Mutating a minibinder against immunity protein Imm1

The surface of immunity protein Imm1 covered by this 74-residue minibinder includes a patch of glutamates and aspartates, a neighboring stretch of leucine and tyrosine side chains, and the C-terminal tail. The binder's N-terminal loop and helix lie along the tail and the acidic patch, while its sheet reaches across the more hydrophobic part.

Target sequence: MLKGAEAVFAKEHSGSPLLLASREAVDRMIDALMGGHPHGEMAKLTSLDRETLPSGEPDHEFLVGVDPDGKVGIVCFADAEASFVPKGVAVREEVTYMLLTYPRDFLESPEIPIDLVRRATKEFVHSGGLRPTCIEWQEEPY

Starting binder sequence: MERVSREDRRFARQVARQYAFKNDAAVLSISAYFDEDGDLFFDALLLFPDGDIGVLEISKIDRDNPTLTLERLN

The two are predicted to dock like this:
Amino acid sequence: MLKGAEAVFAKEHSGSPLLLASREAVDRMIDALMGGHPHGEMAKLTSLDRETLPSGEPDHEFLVGVDPDGKVGIVCFADAEASFVPKGVAVREEVTYMLLTYPRDFLESPEIPIDLVRRATKEFVHSGGLRPTCIEWQEEPY
Amino acid sequence: MERVSREDRRFARQVARQYAFKNDAAVLSISAYFDEDGDLFFDALLLFPDGDIGVLEISKIDRDNPTLTLERLN
């Protein structure tokens, strides 16, 4: 049975992350971000179902960002080898999402509809931390 | 546009993730950039146990001396 993922999008989540063990928990997290969180528009997720690296640290990060006004968002899957964002269709070629008040820049039109952000995040959580297959990915140039 | 090699990313991710683990911090994001001279750097955004944010700058040229800057949020 899968354990799920932990999510951080506010300072109080340091040491006390949100547990995402259900589709409903994922939707609640995304709804919280869509409602305009003061620390930003993006959460960092870590799957509890992936093996750690030999020295004990996690081998990945999964970023989830939202833009309520545009009804779009972004996901970013990074493992030990590479970092991936969607081949999006949104108008904006370069965008910045705030992650715990820190700007994270993205290039090459990576935004997707918010419903696809929800679907991809649920797949990440329930696959045990694999890169979601519902996304057409491109590797980040940087 | 210059691309960042997977080898350089692997190095930067290894440094950042090991540093974070040693300091009981979480890696939030790792981004690459080139400075005005074309030298490659990585910024690793870290969340520390007290809720503070730190940026670990990792230089391709000076690989043994990453530099931490703490961002105190008010």
């Amino acid at each position: 049975m899968l354990k799920g993922a932990e999510a951080v999008f506010a300072k109080e989540h340091s040491g006390s992350p949100l547990l995402l063990a259900s589709r409903e928990a994922v939707d609640r997290m995304i709804d919280a971000l869509m409602g305009g969180h003061p620390h930003g528009e993006m959460a960092k997720l870590t799957s509890l179902d992936r093996e750690t690296l030999p020295s004990g640290e996690p081998d990945h990060e999964f970023l989830v960002g939202v833009d309520p006004d545009g009804k779009v968002g972004i996901v970013c899957f990074a493992d030990a080898e590479a970092s991936f964002v969607p081949k999006g269709v949104a108008v904006r070629e370069e965008v910045t999402y705030m992650l715990l008040t820190y700007p994270r820049d993205f290039l090459e039109s990576p935004e997707i509809p918010i419903d696809l952000v929800r679907r991809a995040t649920k797949e990440f959580v329930h696959s045990g931390g694999l890169r979601p297959t519902c996304i057409e990915w491109q590797e980040e140039p940087y | 546009m210059e691309r960042v090699s997977r080898e350089d990313r692997r190095f930067a991710r290894q440094v950042a993730r090991q540093y974070a683990f040693k300091n009981d911090a979480a890696v939030l994001s790792i981004s690459a950039y080139f400075d005005e001279d074309g030298d490659l750097f990585f910024d690793a955004l870290l969340l520390f146990p007290d809720g503070d944010i730190g940026v670990l700058e990792i230089s391709k040229i000076d690989r043994d001396n990453p530099t931490l800057t703490l961002e105190r949020l008010n």

All structures here are computer models, and all effects on binding are predicted from those models rather than measured. Each variant is made from the best design so far, called the reference, and its mutations carry forward only if it improves on that reference.

1. What happens with F to R at position 34 and I to L at position 53, both in the binder's sheet? Result: Predicted binding is improved, and this variant becomes the reference. Binder L53 keeps the isoleucine's contact with target L100 and also reaches target K11, perhaps because leucine branches farther from the backbone. Position 34 has no lasting target contact before or after, though either mutation could contribute.

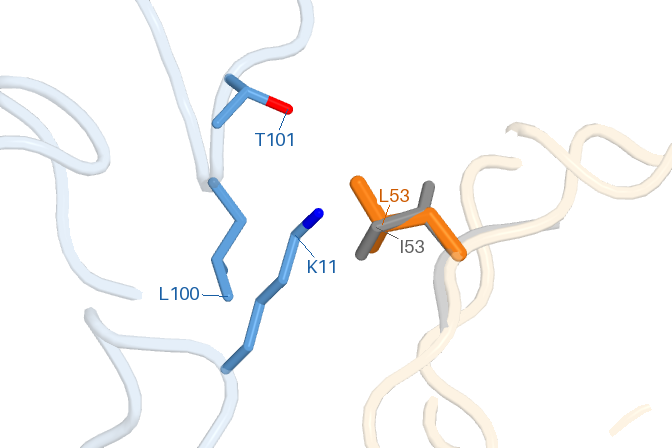
I to L at position 53, with the old side chain gray, the new one orange, and target K11, L100 and T101 blue. In every panel, a dashed line is a polar contact in that particular model; the text follows the consensus of the predictions, so the two can differ.

2. How does the binder take R to P at position 3, in the N-terminal loop, with A to M at position 32, in the first strand? Result: It is predicted to bind far worse. In the reference, binder R3 forms a salt bridge with target E108 and a hydrogen bond to the target E139 backbone, while binder A32 rests against target Y142. Proline cannot supply those polar interactions, and methionine may crowd the tyrosine, but the variant cannot be placed reliably enough to check.

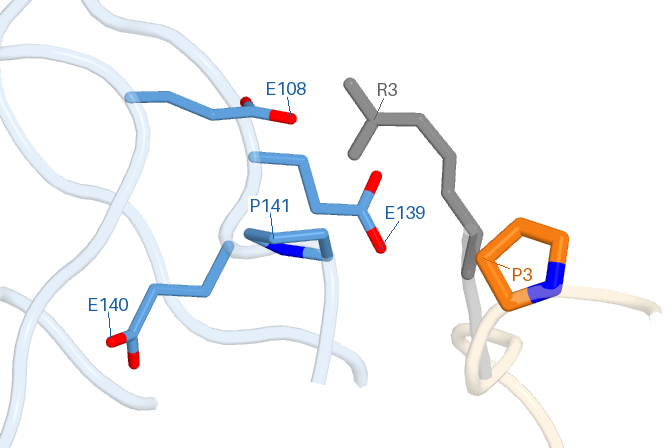
R to P at position 3, laid onto the reference pose, with target E108, E139, E140 and P141.

3. What about L to F at position 53 and V to M at position 55, both in the third strand? Result: The pair is predicted to destabilize the complex severely. The original side chains fit against target K11, L100 and Y102. Their larger replacements may lack room, although the model offers no dependable arrangement to inspect.

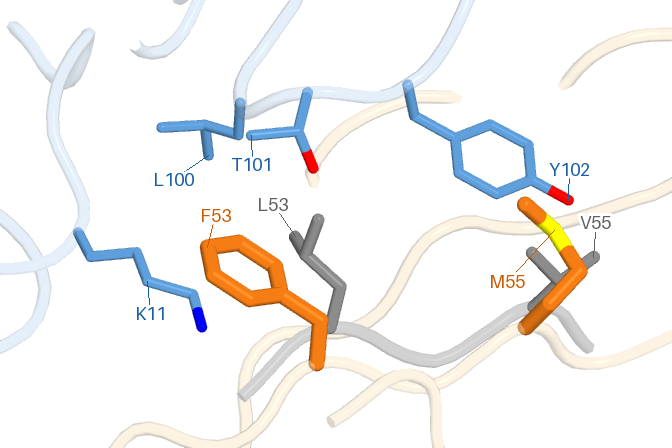
L to F at position 53 and V to M at position 55, with target K11, L100, T101 and Y102.

4. Suppose the sheet receives S to Q at position 31, D to E at position 43, L to M at position 47 and E to R at position 71. What follows? Result: The variant is predicted to bind better and becomes the reference. Where serine only grazed target R104, binder Q31 lies against it and hydrogen-bonds to the backbone of target P103 and D105. Binder E43 and R71 each gain a hydrogen bond to target Y102, and binder M47 adds target V8 to its contacts with target S14 and L100. Longer side chains plausibly close gaps, but the credit cannot be divided among them.

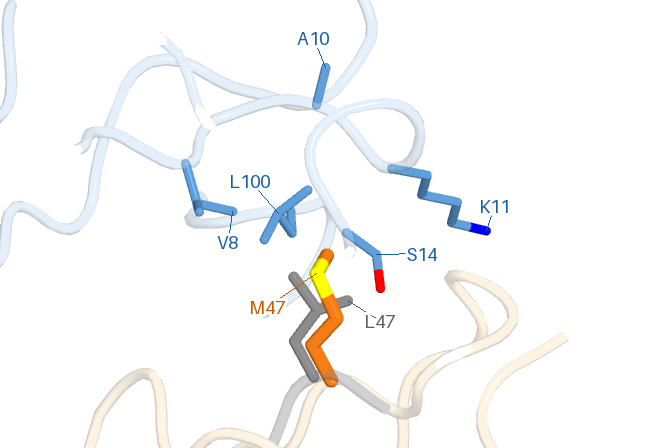
L to M at position 47, with target V8, S14 and L100.

5. In the helix, what comes of R to K at position 10 and F to A at position 21? Result: These mutations are predicted to stabilize the complex, and both pass into the reference. Binder K10 preserves the salt bridge to target E81. Binder A21 largely gives up the ring's contact with target S55, while binder R17 gains a salt bridge to target E57. Removing the ring may let that charged pair meet.

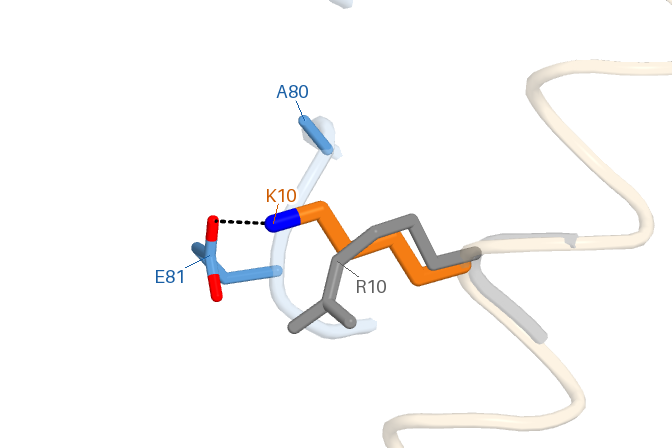
R to K at position 10, with target A80 and E81.

6. What if R to P at position 3 is paired with I to V at position 30, in the first strand? Result: Predicted binding is reduced. Proline loses the arginine's bonds to target E108 and E139 and only brushes the tail, while binder V30 retains the backbone hydrogen bond to target R104. The lost loop interactions are the more visible explanation, but valine may also carry a cost.

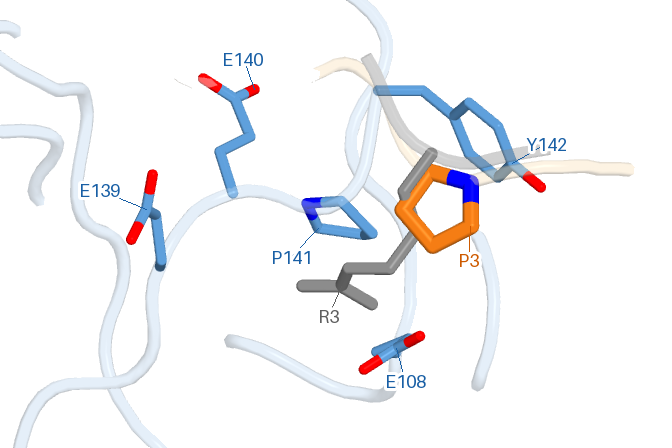
R to P at position 3, with target E108, E139, P141 and Y142.

7. How do I to V at position 30 and A to V at position 32 fare together? Result: This variant is predicted to bind worse. The two positions keep their respective partners, target R104 and Y142, yet binder R3 and V4 lose hydrogen bonds to the backbone of the target's tail. Extra bulk beside target Y142 may nudge the tail away.

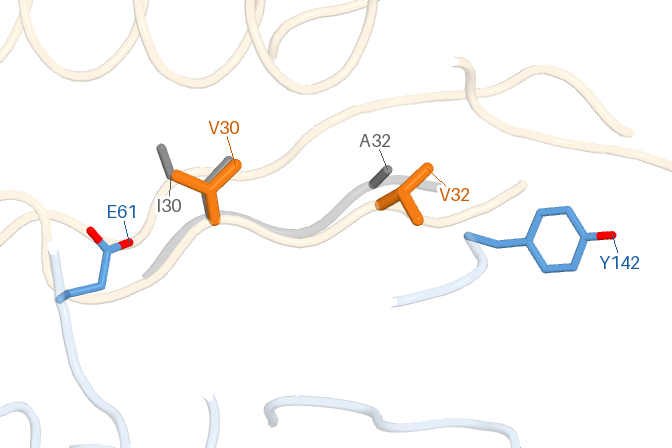
I to V at position 30 and A to V at position 32, with target E61 and Y142.

8. What is the effect of A to F at position 21, A to P at position 25, S to D at position 29 and M to L at position 47? Result: The set is predicted to destabilize the complex. Binder F21 regains target S55, and binder D29 turns a hydrogen bond with target R104 into a salt bridge. However, the binder I30 backbone lets go of that arginine, binder L47 lacks methionine's contacts with target V8 and L100, and the loop proline finds no steady partner. A new salt bridge need not mean a net gain.

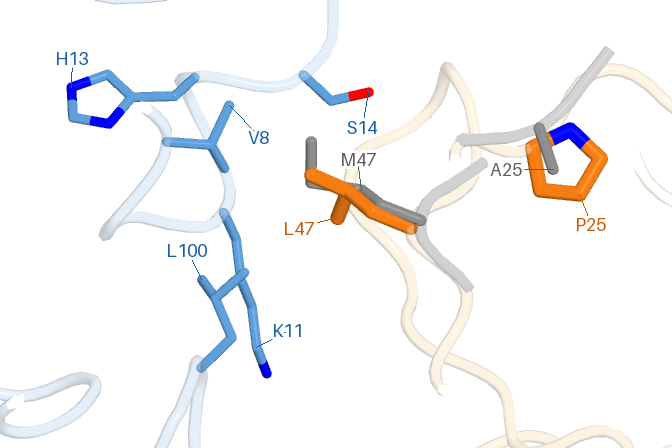
M to L at position 47 and A to P at position 25, with target V8, S14 and L100.

9. Where do R to K at position 6, R to Y at position 17, A to R at position 25 and N to W at position 74 lead? Result: Binding is predicted to be worse. Binder Y17 hydrogen-bonds to target E61 but, being neutral, cannot replace the salt bridges to target E57 and E61, a plausible cost. Binder K6 still pairs with target E139, binder R25 hardly engages, and binder W74 exchanges a hydrogen bond to target K11 for packing against target K11 and T101.

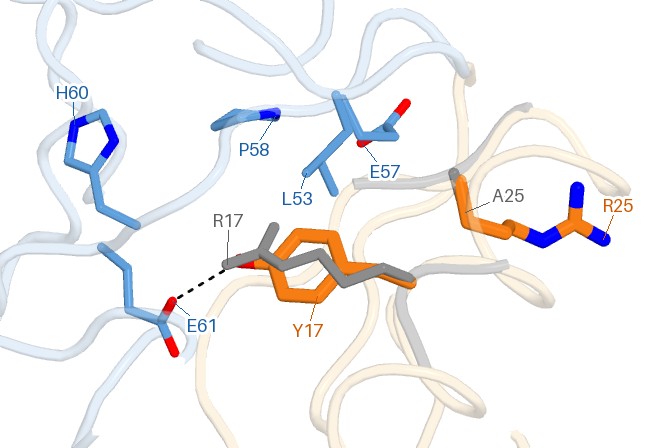
R to Y at position 17 and A to R at position 25, with target L53, E57 and E61.

10. What should we expect from R to A at position 17 with L to F at position 53? Result: Predicted binding is reduced. Alanine still touches target E57, but the salt bridges to target E57 and E61 disappear. Binder F53 stays on target L100 and adds target K11, so the ring can be accommodated here, and the missing charge seems the likelier cause.

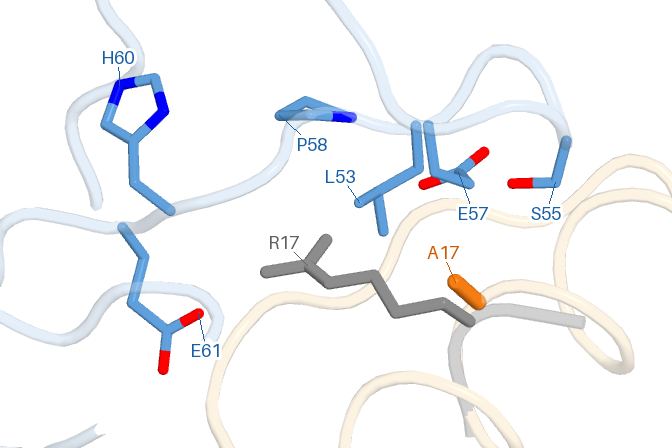
R to A at position 17, with target L53, E57 and E61.

11. How does the complex respond to A to F at position 21, I to V at position 30, Y to F at position 33 and L to V at position 53? Result: It is predicted to be greatly destabilized. Binder F33, lacking a hydroxyl, loses the hydrogen bond to target D105, and the backbone bond from position 30 to target R104 goes too. As binder F21 returns to target S55, binder R17 parts from target E57. Binder V53 still meets target L100, so the scattered polar losses may be what adds up.

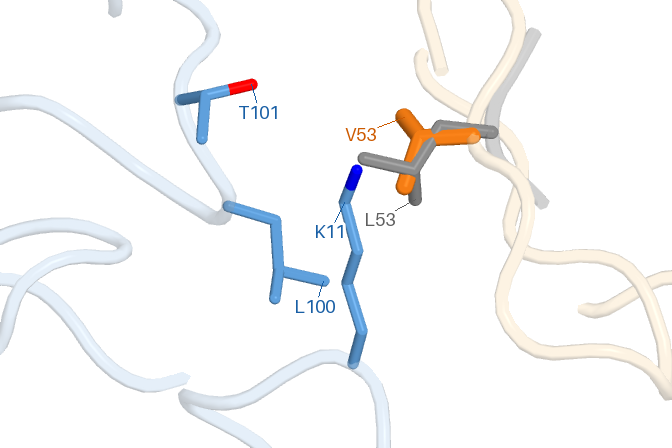
L to V at position 53, with target K11, L100 and T101.

12. In the fourth strand, what do T to K at position 67 and R to F at position 72 do? Result: Predicted binding is essentially unchanged, and the reference stays. Neither position holds a lasting contact with the target in either form, which probably explains why such different chemistry is tolerated.

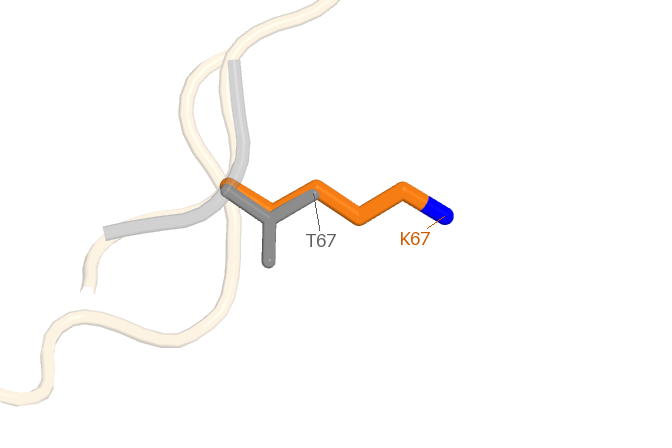
T to K at position 67, with no target residue near enough to draw.

13. And G to E at position 51, in the third strand, with N to M at position 74, at the C-terminus? Result: The variant is predicted to bind about as well as the reference and is not kept. Binder E51 settles against target K11 and E12, where glycine offered little. Meanwhile, position 74 loses its hydrogen bond to target K11, and binder P49 its backbone bond to target S14. The gains and losses may cancel.

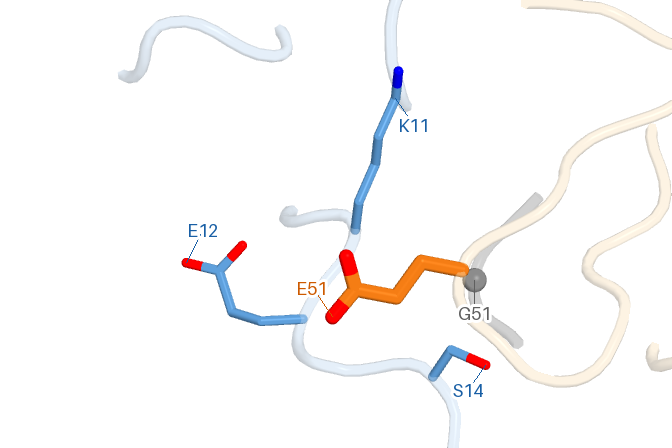
G to E at position 51, with target K11, E12 and S14.

14. What follows from R to M at position 3 and F to M at position 48, in the second strand? Result: The mutations are predicted to destabilize the complex. Binder M3 still lies against target P141 but cannot reproduce arginine's bonds to target E108 and E139. Binder positions 48 and 49 also lose their backbone hydrogen bonds to target S14, so either site could be responsible.

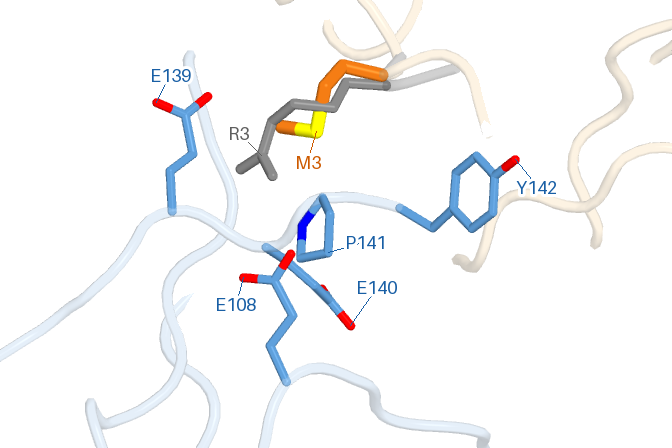
R to M at position 3, with target E108, E139 and P141.

15. Consider R to E at position 3, R to H at position 13, A to L at position 21 and D to A at position 50. How does this variant fare? Result: Predicted binding is sharply reduced. The binder sits differently, with its E3 disengaged, its H13 on target Y142 instead of target E61 and D79, and its L21 against target D59, H60, D79 and A80. Position 50 remains marginal. Losing positive charge opposite an acidic surface may drive the shift, but the new pose obscures individual effects.

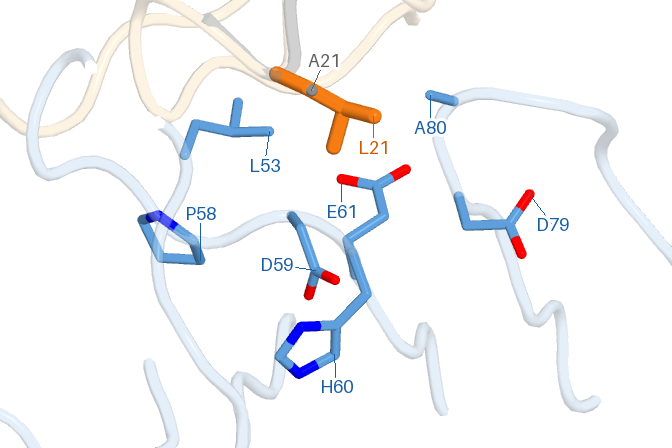
A to L at position 21, the old binder laid onto the new pose, with target D59, H60, D79 and A80.

16. What happens with R to Y at position 9 in the helix, plus L to I at position 28, S to L at position 29 and I to W at position 30? Result: The binder is predicted to bind worse. Its Y9 keeps arginine's hydrogen bonds and spreads onto target A80, E81 and Y142, while its I28 and L29 both reach target L99. Binder W30 retains the backbone bond to target R104, but serine's hydrogen bond there is gone, and binder M1 and V4 lose contacts with the tail. Those losses may outweigh the added packing.

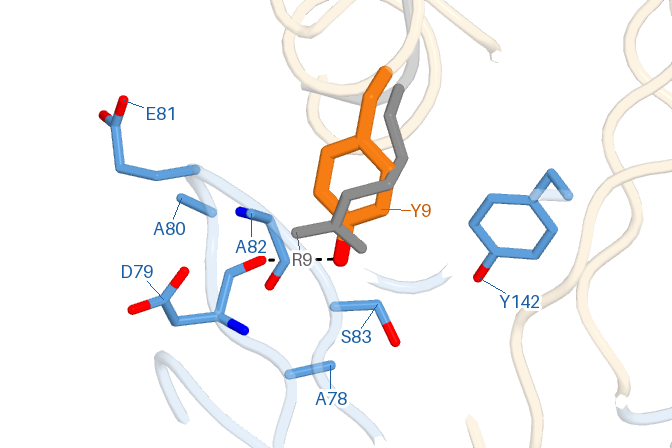
R to Y at position 9, with target D79, A80, E81, A82, S83 and Y142.

17. What about V to W at position 4, R to N at position 17, A to H at position 25 and V to M at position 55? Result: Predicted binding is greatly reduced. Binder W4 stays on target Y142 but loses the backbone pairing with target P141, and the short, neutral binder N17 forfeits the salt bridges to target E57 and E61. Binder H25 remains peripheral, and binder M55 still meets target Y102. Loosening the tail and the acidic patch together may account for the large drop.

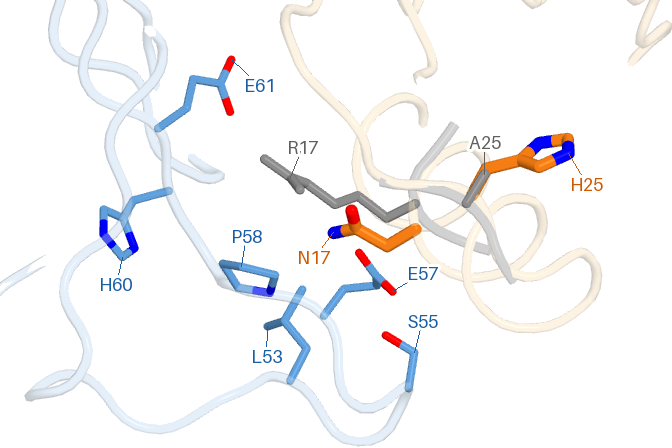
R to N at position 17 and A to H at position 25, with target L53, E57 and E61.

18. How do M to W at position 1, R to I at position 3, M to V at position 47 and G to N at position 51 play out? Result: The variant is predicted to bind much worse. In the reference, binder M1 and R3 hold the target's tail, binder M47 spans target V8, S14 and L100, and binder G51 skims target K11 and S14. Both regions may be disturbed, but no trustworthy bound structure emerges to show how.

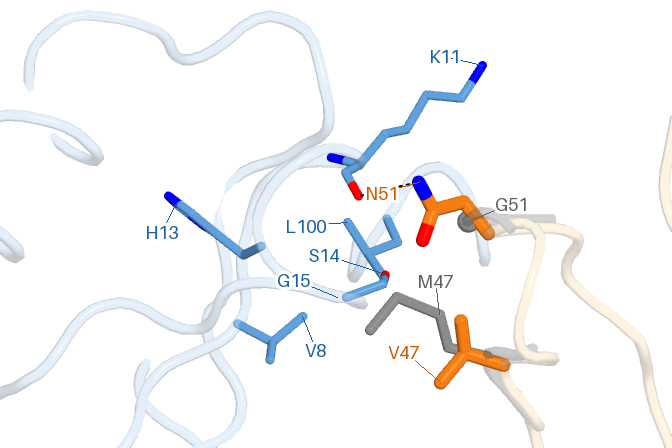
M to V at position 47 and G to N at position 51, with target V8, K11, S14 and L100.

19. What comes of R to H at position 34 with V to D at position 55? Result: The pair is predicted to destabilize the complex. Binder H34 picks up target Y142, and binder D55 adds a hydrogen bond to its contact with target Y102. Elsewhere, binder R17 loses its salt bridge to target E57, and binder L28 leaves target L100. Partly burying a carboxylate where valine sat may cost more than the hydrogen bond returns.

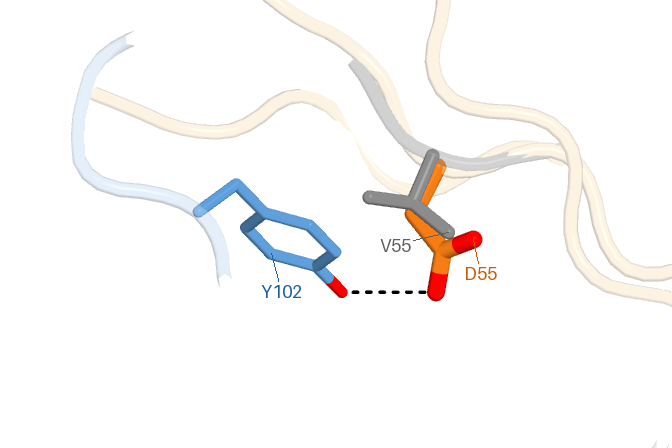
V to D at position 55, with target Y102.

The best design is variant 5, which carries the mutations of variants 1, 4 and 5 and is predicted to bind far better than the starting binder, with a confidently modelled interface.

Final binder sequence: MERVSREDRKFARQVARQYAAKNDAAVLSIQAYRDEDGDLFFEALLMFPDGDLGVLEISKIDRDNPTLTLRRLN

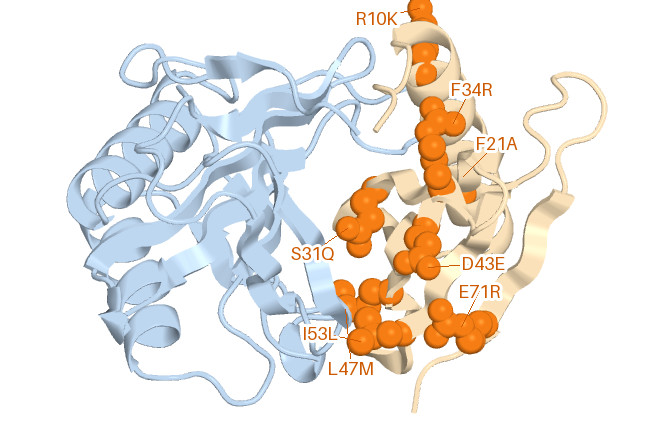
The whole final complex, with the target pale blue, the binder pale orange and the side chains that differ from the start as orange spheres.

What, then, does Imm1 want from a binder? Every variant combines mutations, so preferences at single positions are inferences. Opposite the acidic surface, the predictions favor long, positive side chains: binder R3 for target E108, binder R6 for target E139, binder K10 for target E81, binder R13 for target E61, and binder R17 for target E57 and E61. They also favor alanine at binder positions 21 and 32, and intact backbone pairing between binder V4 and target P141.

On the sheet, the predictions favor moderately sized hydrophobic residues, with binder L28, L45, M47, L53 and V55 covering target V8, L99, L100 and Y102. Around these belong polar groups with enough reach: binder Q31 and Y33 for target D105, and binder E43 and R71 for target Y102. The predictions argue against removing arginine at binder positions 3 and 17, enlarging positions 21 and 32, replacing isoleucine at position 30, or putting methionine or aspartate at position 55. They also disfavor extra packing that comes at the expense of the hydrogen bonds to the target's tail.